The target was a transglycosylase SLT domain-containing protein from Streptomyces: MELSEVTYEDPDDESGESAMRTYARRACELTGMDPEYGVPALVTIALRESASNHPQWRVNTNDSNTHGPVMADGHPQNCSRGATQCIPPTFAAYHQEGTATTPYDVVACMCATINYVRARYDVNQSGSNFAERVQQADPDRPPKGY

Starting antibody Fv, numbered sequentially along each chain: VH: QVQLQESGPGLVKPSETLSLTCTVSGFPVSKANWHWVRQAPGKGLEWLGVIQDPESPNYNTPFTSRLTISVDTSKNQFSLKLSSVTAADTAVYYCAREGLEAFDHWGQGTLVTVSS VL: EIVLTQSPDFQSVTPKEKVTITCRASQSVGQILHWYQQKPDQSPKLLIKHASQLESGIPSRFSGSGSGTDFTLTINSLEAEDAATYYCQQSIKLPLTFGQGTKLEIK

Folding the sequences together gives this model.
């Protein structure tokens, strides 16, 4: 999608690990990833990036890369947003057709993350190498921003 | 005040291994994705690879059999080894940090000449 | 692999002119395209990220536009210090690729 089509309303989706599992399963269905691999990986990323979609951590304003015009949600364009913390250019570029246009939508954000790691981290279609290729997705390794 | 500096031998004999180290200061090597890029004399920029997971680097297709990128977190360094070099591998080699998907910091570059 | 084709390869320009450089991608890169400046015997320097976002410390005479496959770098009122080679680069997927470069010289 085009960057100008990204919207910034927060649907206030549920928080917590159980909710992230439900959203992650849906994201795997929409992107053709095997939920046996994709769900644990996405739940781990969401925990590390936003405390499982906690309202206080849905936008990151503390990064040194927080540049650009202020968007409708009151934050600079390049602040990362949503459960898995996509910046708007990334969300737009990897947006999954048929999902919401706001990165605050957990399923849409997770879908964009799946498409992103397939393109930039060489994660395969099934996601069987997701935790191997993406340290942030591996619960047995320390956090590392992706 | 992030700074990157390449180091290593400037002359390498054909068939030997080119070995370079990028020393990072002002930023933990464990917290970003680190790239190698080269430029043959008078030519354009060529991406070699990235290390974003210390166990799983990614290499540009022509280099998959010859290139090794590694990281040493205790020294805050990452390294390049290119085996079986020829004159075609003569280039200035740059290390770079990825920030917001762009290369926002570069080393000064080091010329490596492959000559018998 | 995504091929980036720049135009022109070379341009000799007079100070204070407006300069336009184009980059065309062989397939869509969305807005995940960046511009670098490389002066003789120096490292590349990031000018613009994500097609249009000016990097901190870069003069406002530089601007970028485009999305998908067609991108433009513009230098409003060229200065002598802008004599350099300019590269576009995509980061949408591996392998990462650069354009072949556009060399600007001052008349």
């Amino acid at each position: 999608m085009e960057l100008s089509e990204v919207t910034y309303e927060d649907p206030d989706d549920e928080s917590g690990e159980s909710a992230m599992r439900t959203y992650a399963r849906r994201a795997c269905e929409l992107t053709g990833m095997d939920p046996e691999y994709g769900v644990p990986a996405l739940v781990t990323i969401a925990l590390r990036e936003s405390a499982s979609n906690h309202p206080q951590w849905r936008v990151n304003t503390n990064d040194s890369n927080t540049h650009g015009p202020v968007m409708a949600d009151g934050h600079p364009q390049n602040c990362s947003r949503g459960a898995t913390q996509c910046i708007p250019p990334t969300f737009a570029a990897y947006h999954q057709e048929g999902t919401a246009t706001t990165p605050y939508d957990v399923v849409a954000c997770m879908c964009a993350t799946i498409n992103y790691v397939r393109a930039r981290y060489d994660v395969n279609q099934s996601g069987s190498n997701f935790a191997e290729r993406v340290q942030q997705a591996d619960p047995d390794r320390p956090p590392k921003g992706y | 005040q992030v700074q990157l500096q390449e180091s290593g031998p400037g002359l390498v004999k054909p068939s030997e291994t080119l070995s370079l180290t990028c020393t990072v200061s002002g930023f933990p090597v464990s917290k970003a994705n680190w790239h190698w890029v080269r430029q043959a004399p008078g030519k354009g920029l060529e991406w070699l690879g990235v290390i974003q997971d210390p166990e799983s680097p990614n290499y540009n297709t022509p280099f998959t059999s010859r290139l090794t990128i590694s990281v040493d977190t205790s020294k805050n360094q990452f390294s390049l080894k290119l085996s079986s070099v020829t004159a075609a591998d003569t280039a200035v080699y740059y290390c770079a940090r990825e920030g917001l998907e762009a290369f926002d910091h570069w080393g000064q570059g080091t010329l490596v000449t492959v000559s018998s | 692999e995504i091929v980036l084709t720049q135009s022109p390869d070379f341009q000799s320009v007079t100070p204070k002119e407006k300069v336009t450089i184009t980059c065309r991608a062989s397939q869509s890169v969305g807005q995940i395209l960046h511009w670098y400046q490389q002066k003789p015997d120096q490292s590349p320097k990031l000018l613009i990220k994500h097609a249009s976002q000016l990097e901190s410390g870069i003069p406002s005479r530089f601007s970028g536009s485009g999305s998908g496959t067609d991108f433009t770098l513009t230098i409003n009122s060229l200065e002598a210090e802008d004599a350099a080679t300019y590269y576009c680069q995509q980061s949408i997927k591996l392998p990462l690729t650069f354009g072949q470069g556009t060399k600007l010289e001052i008349k």

All structures were computed rather than measured, and each outcome reflects how a predicted interface scored.

The first mutant, VH Gln52→Arg and Glu101→Leu with VL Gln31→Ala, ranked level with the starting design. VH Arg52 kept the hydrogen bond to the target Arg120 backbone but approached the like charge of target Arg133. VH Leu101 traded a hydrogen bond to target Thr90 for packing against Tyr116, and VL Ala31 lost target Leu3. Gains elsewhere in CDR-H2 may have compensated. The starting design remained the current lead.

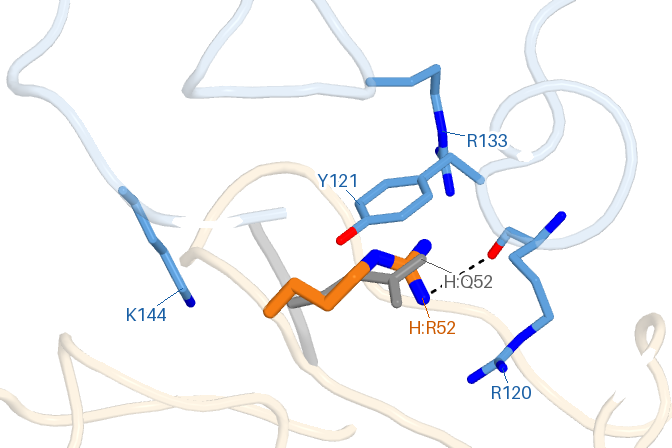
VH Gln52→Arg (old side chain gray, new orange) with target Arg120, Tyr121, Arg133 and Lys144 (blue). Dashes in these pictures mark polar contacts in a single prediction; the discussion ignores those that don't recur across predictions.

VL Ser91→Ala ranked higher and became the current lead. Either residue at this CDR-L3 position hydrogen-bonded to target Arg120 through its own backbone, so the contacts did not explain the gain.

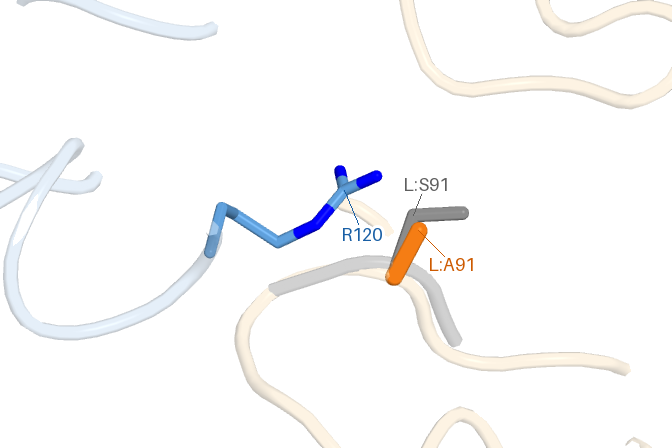
VL Ser91→Ala beside target Arg120.

Combining VH Asp53→Ser with VL Ile32→Pro and His50→Pro left the score about unchanged, and none was kept. At VH 53, a hydrogen bond replaced the salt bridge to target Arg141. VL Pro32 lost target Pro89, whereas VL Pro50 retained it and added target Asn78 and Ile87, possibly balancing the losses.

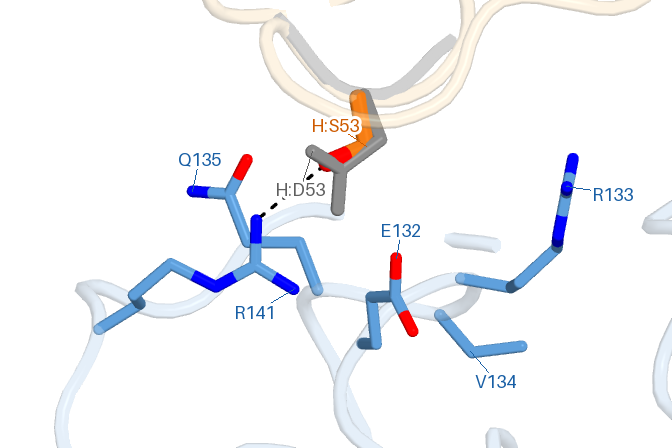
VH Asp53→Ser with target Arg133, Gln135 and Arg141.

The VH Ser30→Phe and Glu98→Ala mutant scored far below the current lead. VH 30 only grazed target Lys144 before and after, but alanine at VH 98 abolished the CDR-H3 salt bridge to target Arg120. Losing that charge pair was the likelier cause.

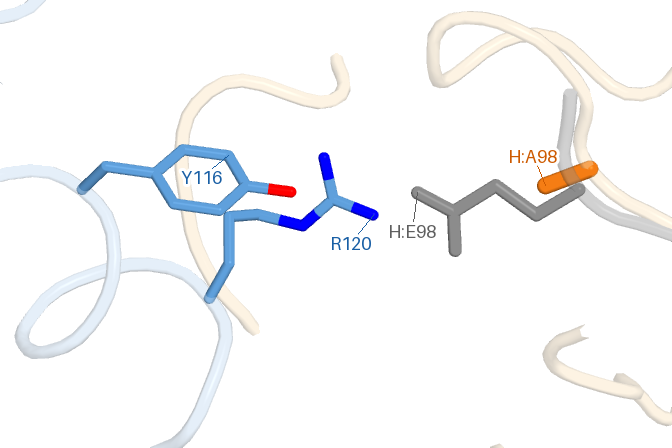
VH Glu98→Ala with target Tyr116 and Arg120.

Together, VH Pro57→Ser and Gly99→His were predicted to stabilize the complex, and both were carried forward. Where glycine had made no consistent contact, the polar ring of VH His99 hydrogen-bonded to target loop residues Asp63 and Asn65. In CDR-H2, the Ser57 backbone bonded to target Arg133, which proline had hardly reached, and VH Glu55 gained a salt bridge to target Arg141. Either substitution could have been responsible.

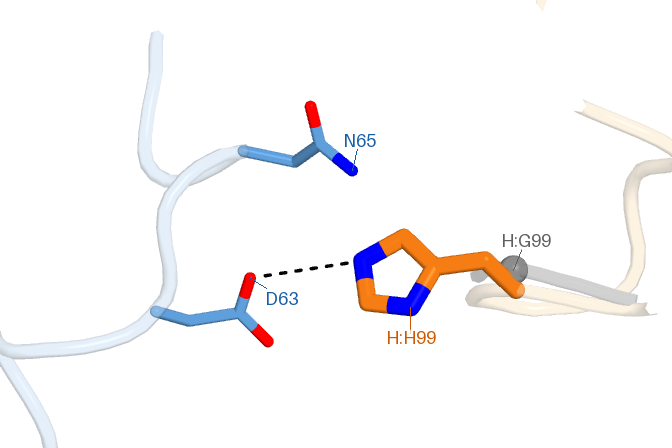
VH Gly99→His with target Asp63 and Asn65.

A mutant carrying VH Gln52→Tyr with VL Gln31→Ala and Gln53→Val was superior by the score and became the current lead. VH Tyr52 still lay against target Tyr121 and added a hydrogen bond to the target Arg120 backbone that the preceding lead lacked. VL Val53 exchanged a hydrogen bond to target Asn78 for packing against His67 and Gly68, while nearby VL Lys49 and His50 gained bonds to target Asn65 and Asn78, respectively. These gains apparently outweighed the losses, including the hold of VL Gln31 on target Glu2 and Leu3 and the VH Glu55 salt bridge.

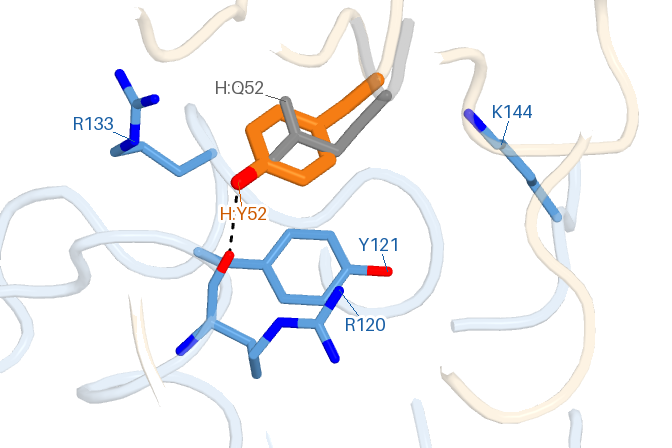
VH Gln52→Tyr with target Arg120, Tyr121, Arg133 and Lys144.

With VL Ile32→Asn, Ser56→Tyr and Ile92→Tyr, the design ranked lower. VL Tyr56 rested against target His67 and VL Tyr92 added target Ala93, but VL Asn32 gave up packing against target Pro89 and Ala93. A polar amide probably suited this nonpolar helical patch poorly, although the hydrogen bonds from VL Lys49 and His50 also disappeared.

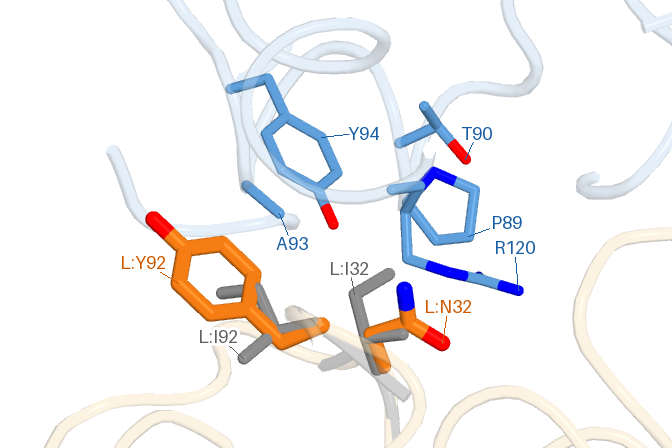
VL Ile92→Tyr and Ile32→Asn with target Pro89, Ala93, Tyr94 and Arg120.

VH Tyr52→Val and Glu101→Leu with VL Val53→Glu were predicted to destabilize the complex greatly. VH Val52 lost the hydrogen bond to the target Arg120 backbone, and VH Leu101 lost the one to target Tyr116. VL Glu53 left target His67 and Gly68 to bond with Gln77 and Asn78. Since VH Leu101 had been tolerated in the first mutant, the other two substitutions seemed more likely at fault.

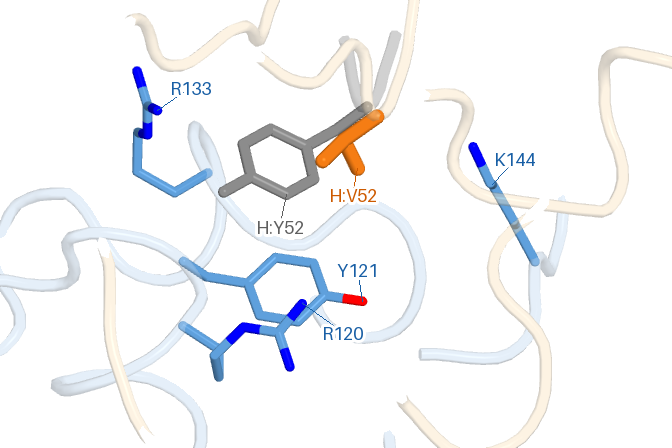
VH Tyr52→Val with target Arg120, Tyr121, Arg133 and Lys144.

On its own, VH Leu100→Tyr scored on a par with the current lead and was not adopted. The larger ring preserved contact with target Ile87, reached Asn65 and hydrogen-bonded to Asp63. Loss of the bond from VL Lys49 to target Asn65 may have offset these additions.

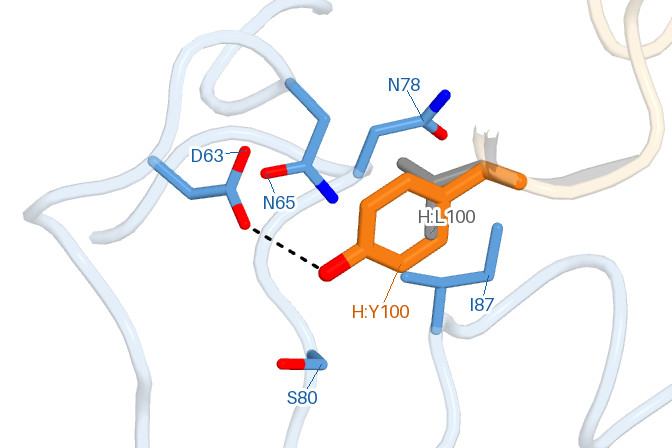
VH Leu100→Tyr with target Asp63, Asn65 and Ile87.

The combination of VH Ser30→Gly and Asp53→Thr with VL Leu94→Phe was inferior by the score. Neutral VH Thr53 lost the salt bridge to target Arg141 and, unlike the earlier serine, formed no hydrogen bond in its place. VL Phe94 stayed against target Arg120 but lost the main-chain hydrogen bond with target Ala119. Either loss could have mattered, while VH 30 remained peripheral.

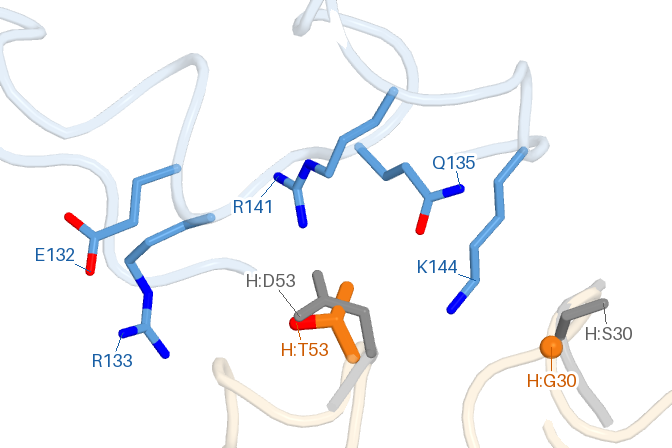
VH Asp53→Thr and Ser30→Gly with target Gln135, Arg141 and Lys144.

VH Glu101→Gln made no appreciable difference to the ranking, and glutamate was retained. The amide maintained the hydrogen bond and packing with target Tyr116 and bonded to Thr90, though it no longer lay against Arg120. A negative charge thus appeared dispensable here.

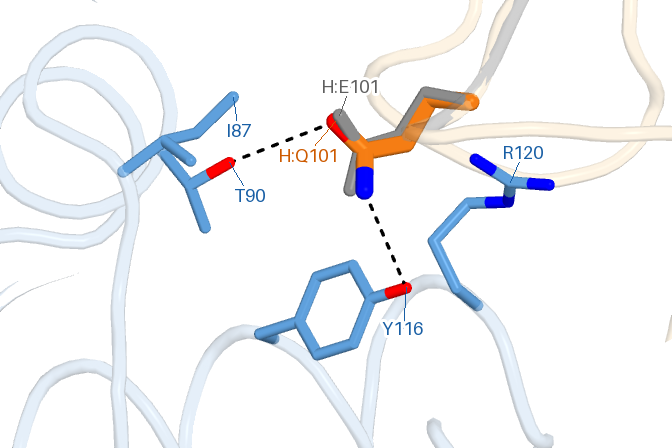
VH Glu101→Gln with target Ile87, Thr90, Tyr116 and Arg120.

A mutant with VL His50→Phe, Ala91→Asp and Leu94→Ile ranked much lower than the current lead. VL Phe50 still covered target Ile87 and Pro89 but lacked the ring nitrogens to hydrogen-bond with Asn78, and VL Ile94 reproduced leucine's contacts. VL Asp91 gained a salt bridge to target Arg120, yet VH Glu98 already paired with that arginine, so burying a second carboxylate may have been costly.

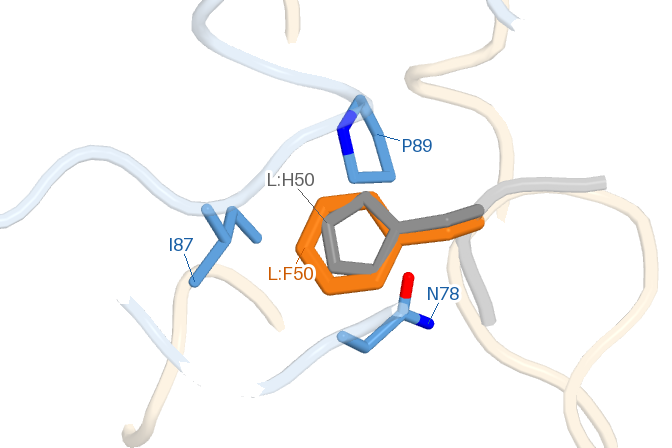
VL His50→Phe with target Asn78, Ile87 and Pro89.

Introducing VH Leu100→Lys and Glu101→Ser alongside VL Ala91→Asp was predicted to destabilize the complex. Charged VH Lys100 abandoned the nonpolar target Ile87, and the short VH Ser101 lost target Tyr116 and Arg120. VL Asp91 again formed its salt bridge to target Arg120, but its effect could not be separated from the CDR-H3 losses.

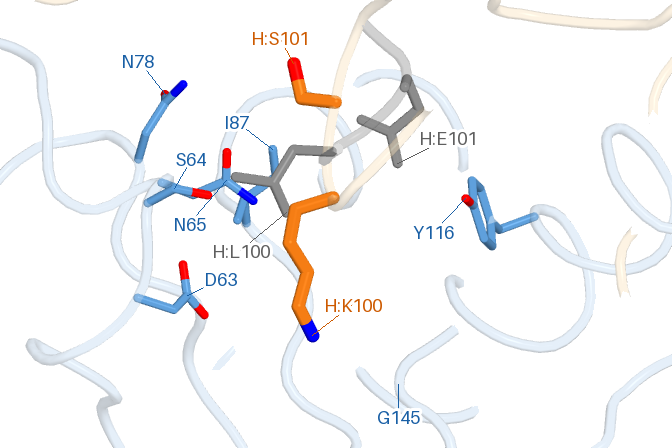
VH Leu100→Lys and Glu101→Ser with target Asp63, Asn65, Ile87 and Tyr116.

The VH Asn58→Ser, His99→Asp and Glu101→Ile mutant roughly tied with the current lead, which was kept. VH Asp99 lost target Asp63 and Asn65, plausibly through repulsion between the acids. New hydrogen bonds from VH Ser58 to target Asp122 and Arg133 may have compensated, while VH Ile101 preserved packing against target Tyr116 and Arg120 without a hydrogen bond.

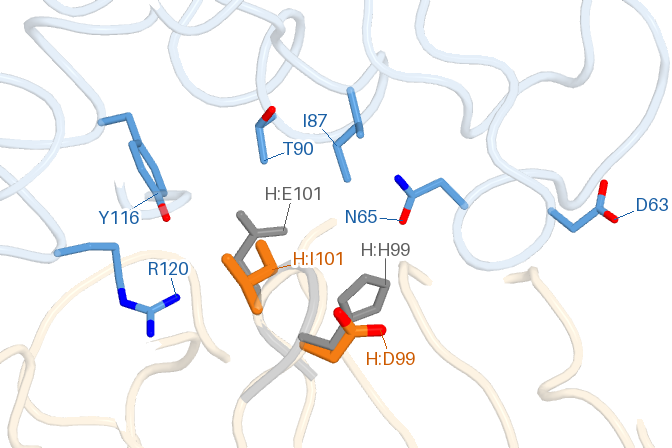
VH Glu101→Ile and His99→Asp with target Asp63, Asn65, Tyr116 and Arg120.

After VH Ser30→Thr, the score was essentially the same, and serine stayed. Both residues merely brushed target Lys144, consistent with a CDR-H1 position at the edge of the interface.

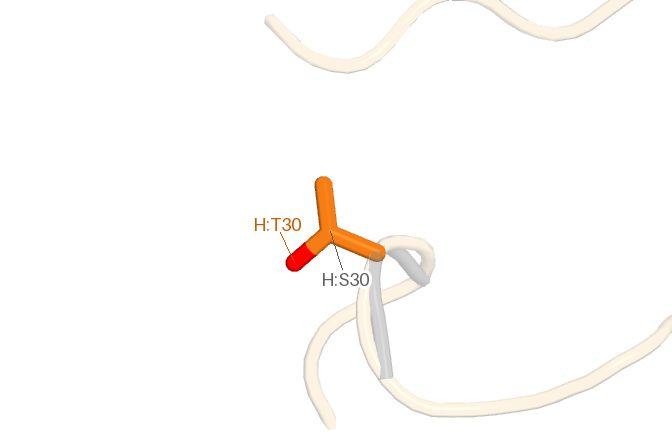
VH Ser30→Thr, with no target residue near enough to be drawn.

VH Ser56→Tyr and His99→Tyr with VL Ser56→Lys ranked alongside the current lead and were not retained. VH Tyr56 replaced a hydrogen bond to the target Glu132 backbone with packing, and VH Ser57 lost its bond to target Arg133. VH Tyr99 engaged target Asp63 and Asn65 much as histidine had, suggesting that either polar ring fitted. VL 56 remained only loosely in touch with target His67.

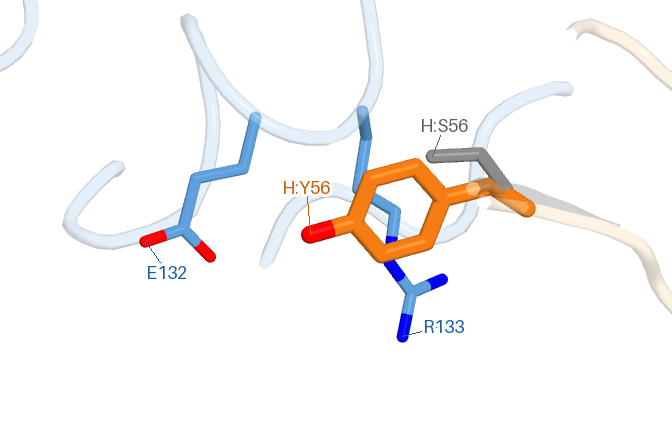
VH Ser56→Tyr with target Glu132 and Arg133.

The best design overall was the sixth mutant, which had accumulated VH Gln52→Tyr, Pro57→Ser and Gly99→His with VL Gln31→Ala, Gln53→Val and Ser91→Ala. It ranked far higher than the start, and its interface was predicted with confidence.

Its sequence was: VH: QVQLQESGPGLVKPSETLSLTCTVSGFPVSKANWHWVRQAPGKGLEWLGVIYDPESSNYNTPFTSRLTISVDTSKNQFSLKLSSVTAADTAVYYCAREHLEAFDHWGQGTLVTVSS VL: EIVLTQSPDFQSVTPKEKVTITCRASQSVGAILHWYQQKPDQSPKLLIKHASVLESGIPSRFSGSGSGTDFTLTINSLEAEDAATYYCQQAIKLPLTFGQGTKLEIK

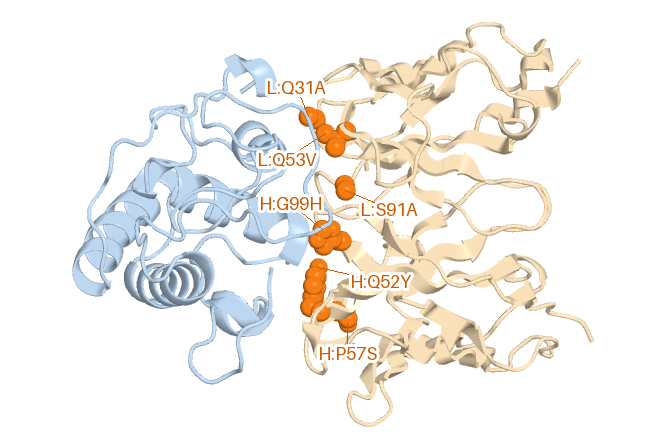
The whole final complex, with the target pale blue, the binder pale orange and side chains differing from the start as orange spheres.

The predictions favored a binder built around target Arg120, with an acid at VH 98, tyrosine at VH 52, a small neutral residue at VL 91 and leucine at VL 94, whose backbone paired with target Ala119. Around this center, they favored aliphatic side chains at VL 32 for target Pro89 and Ala93 and at VL 53 for target His67 and Gly68, and leucine or tyrosine at VH 100 for target Ile87. The preferred polar contacts came from aspartate or serine at VH 53 for target Arg141, histidine at VL 50 for target Asn78, and a polar ring at VH 99 for target Asp63 and Asn65, though the latter two were replaceable in some combinations. VH 101 accepted side chains large enough to reach target Tyr116, charged or not.

The predictions disfavored mutants that removed the VH 98 acid, shortened VH 52 to valine, placed polar or charged groups at VL 32 or VH 100, or put aspartate at VL 91 or phenylalanine at VL 50 or 94. Most of these preferences were inferred from combined substitutions, and only VL Ser91→Ala was shown to raise the score by itself.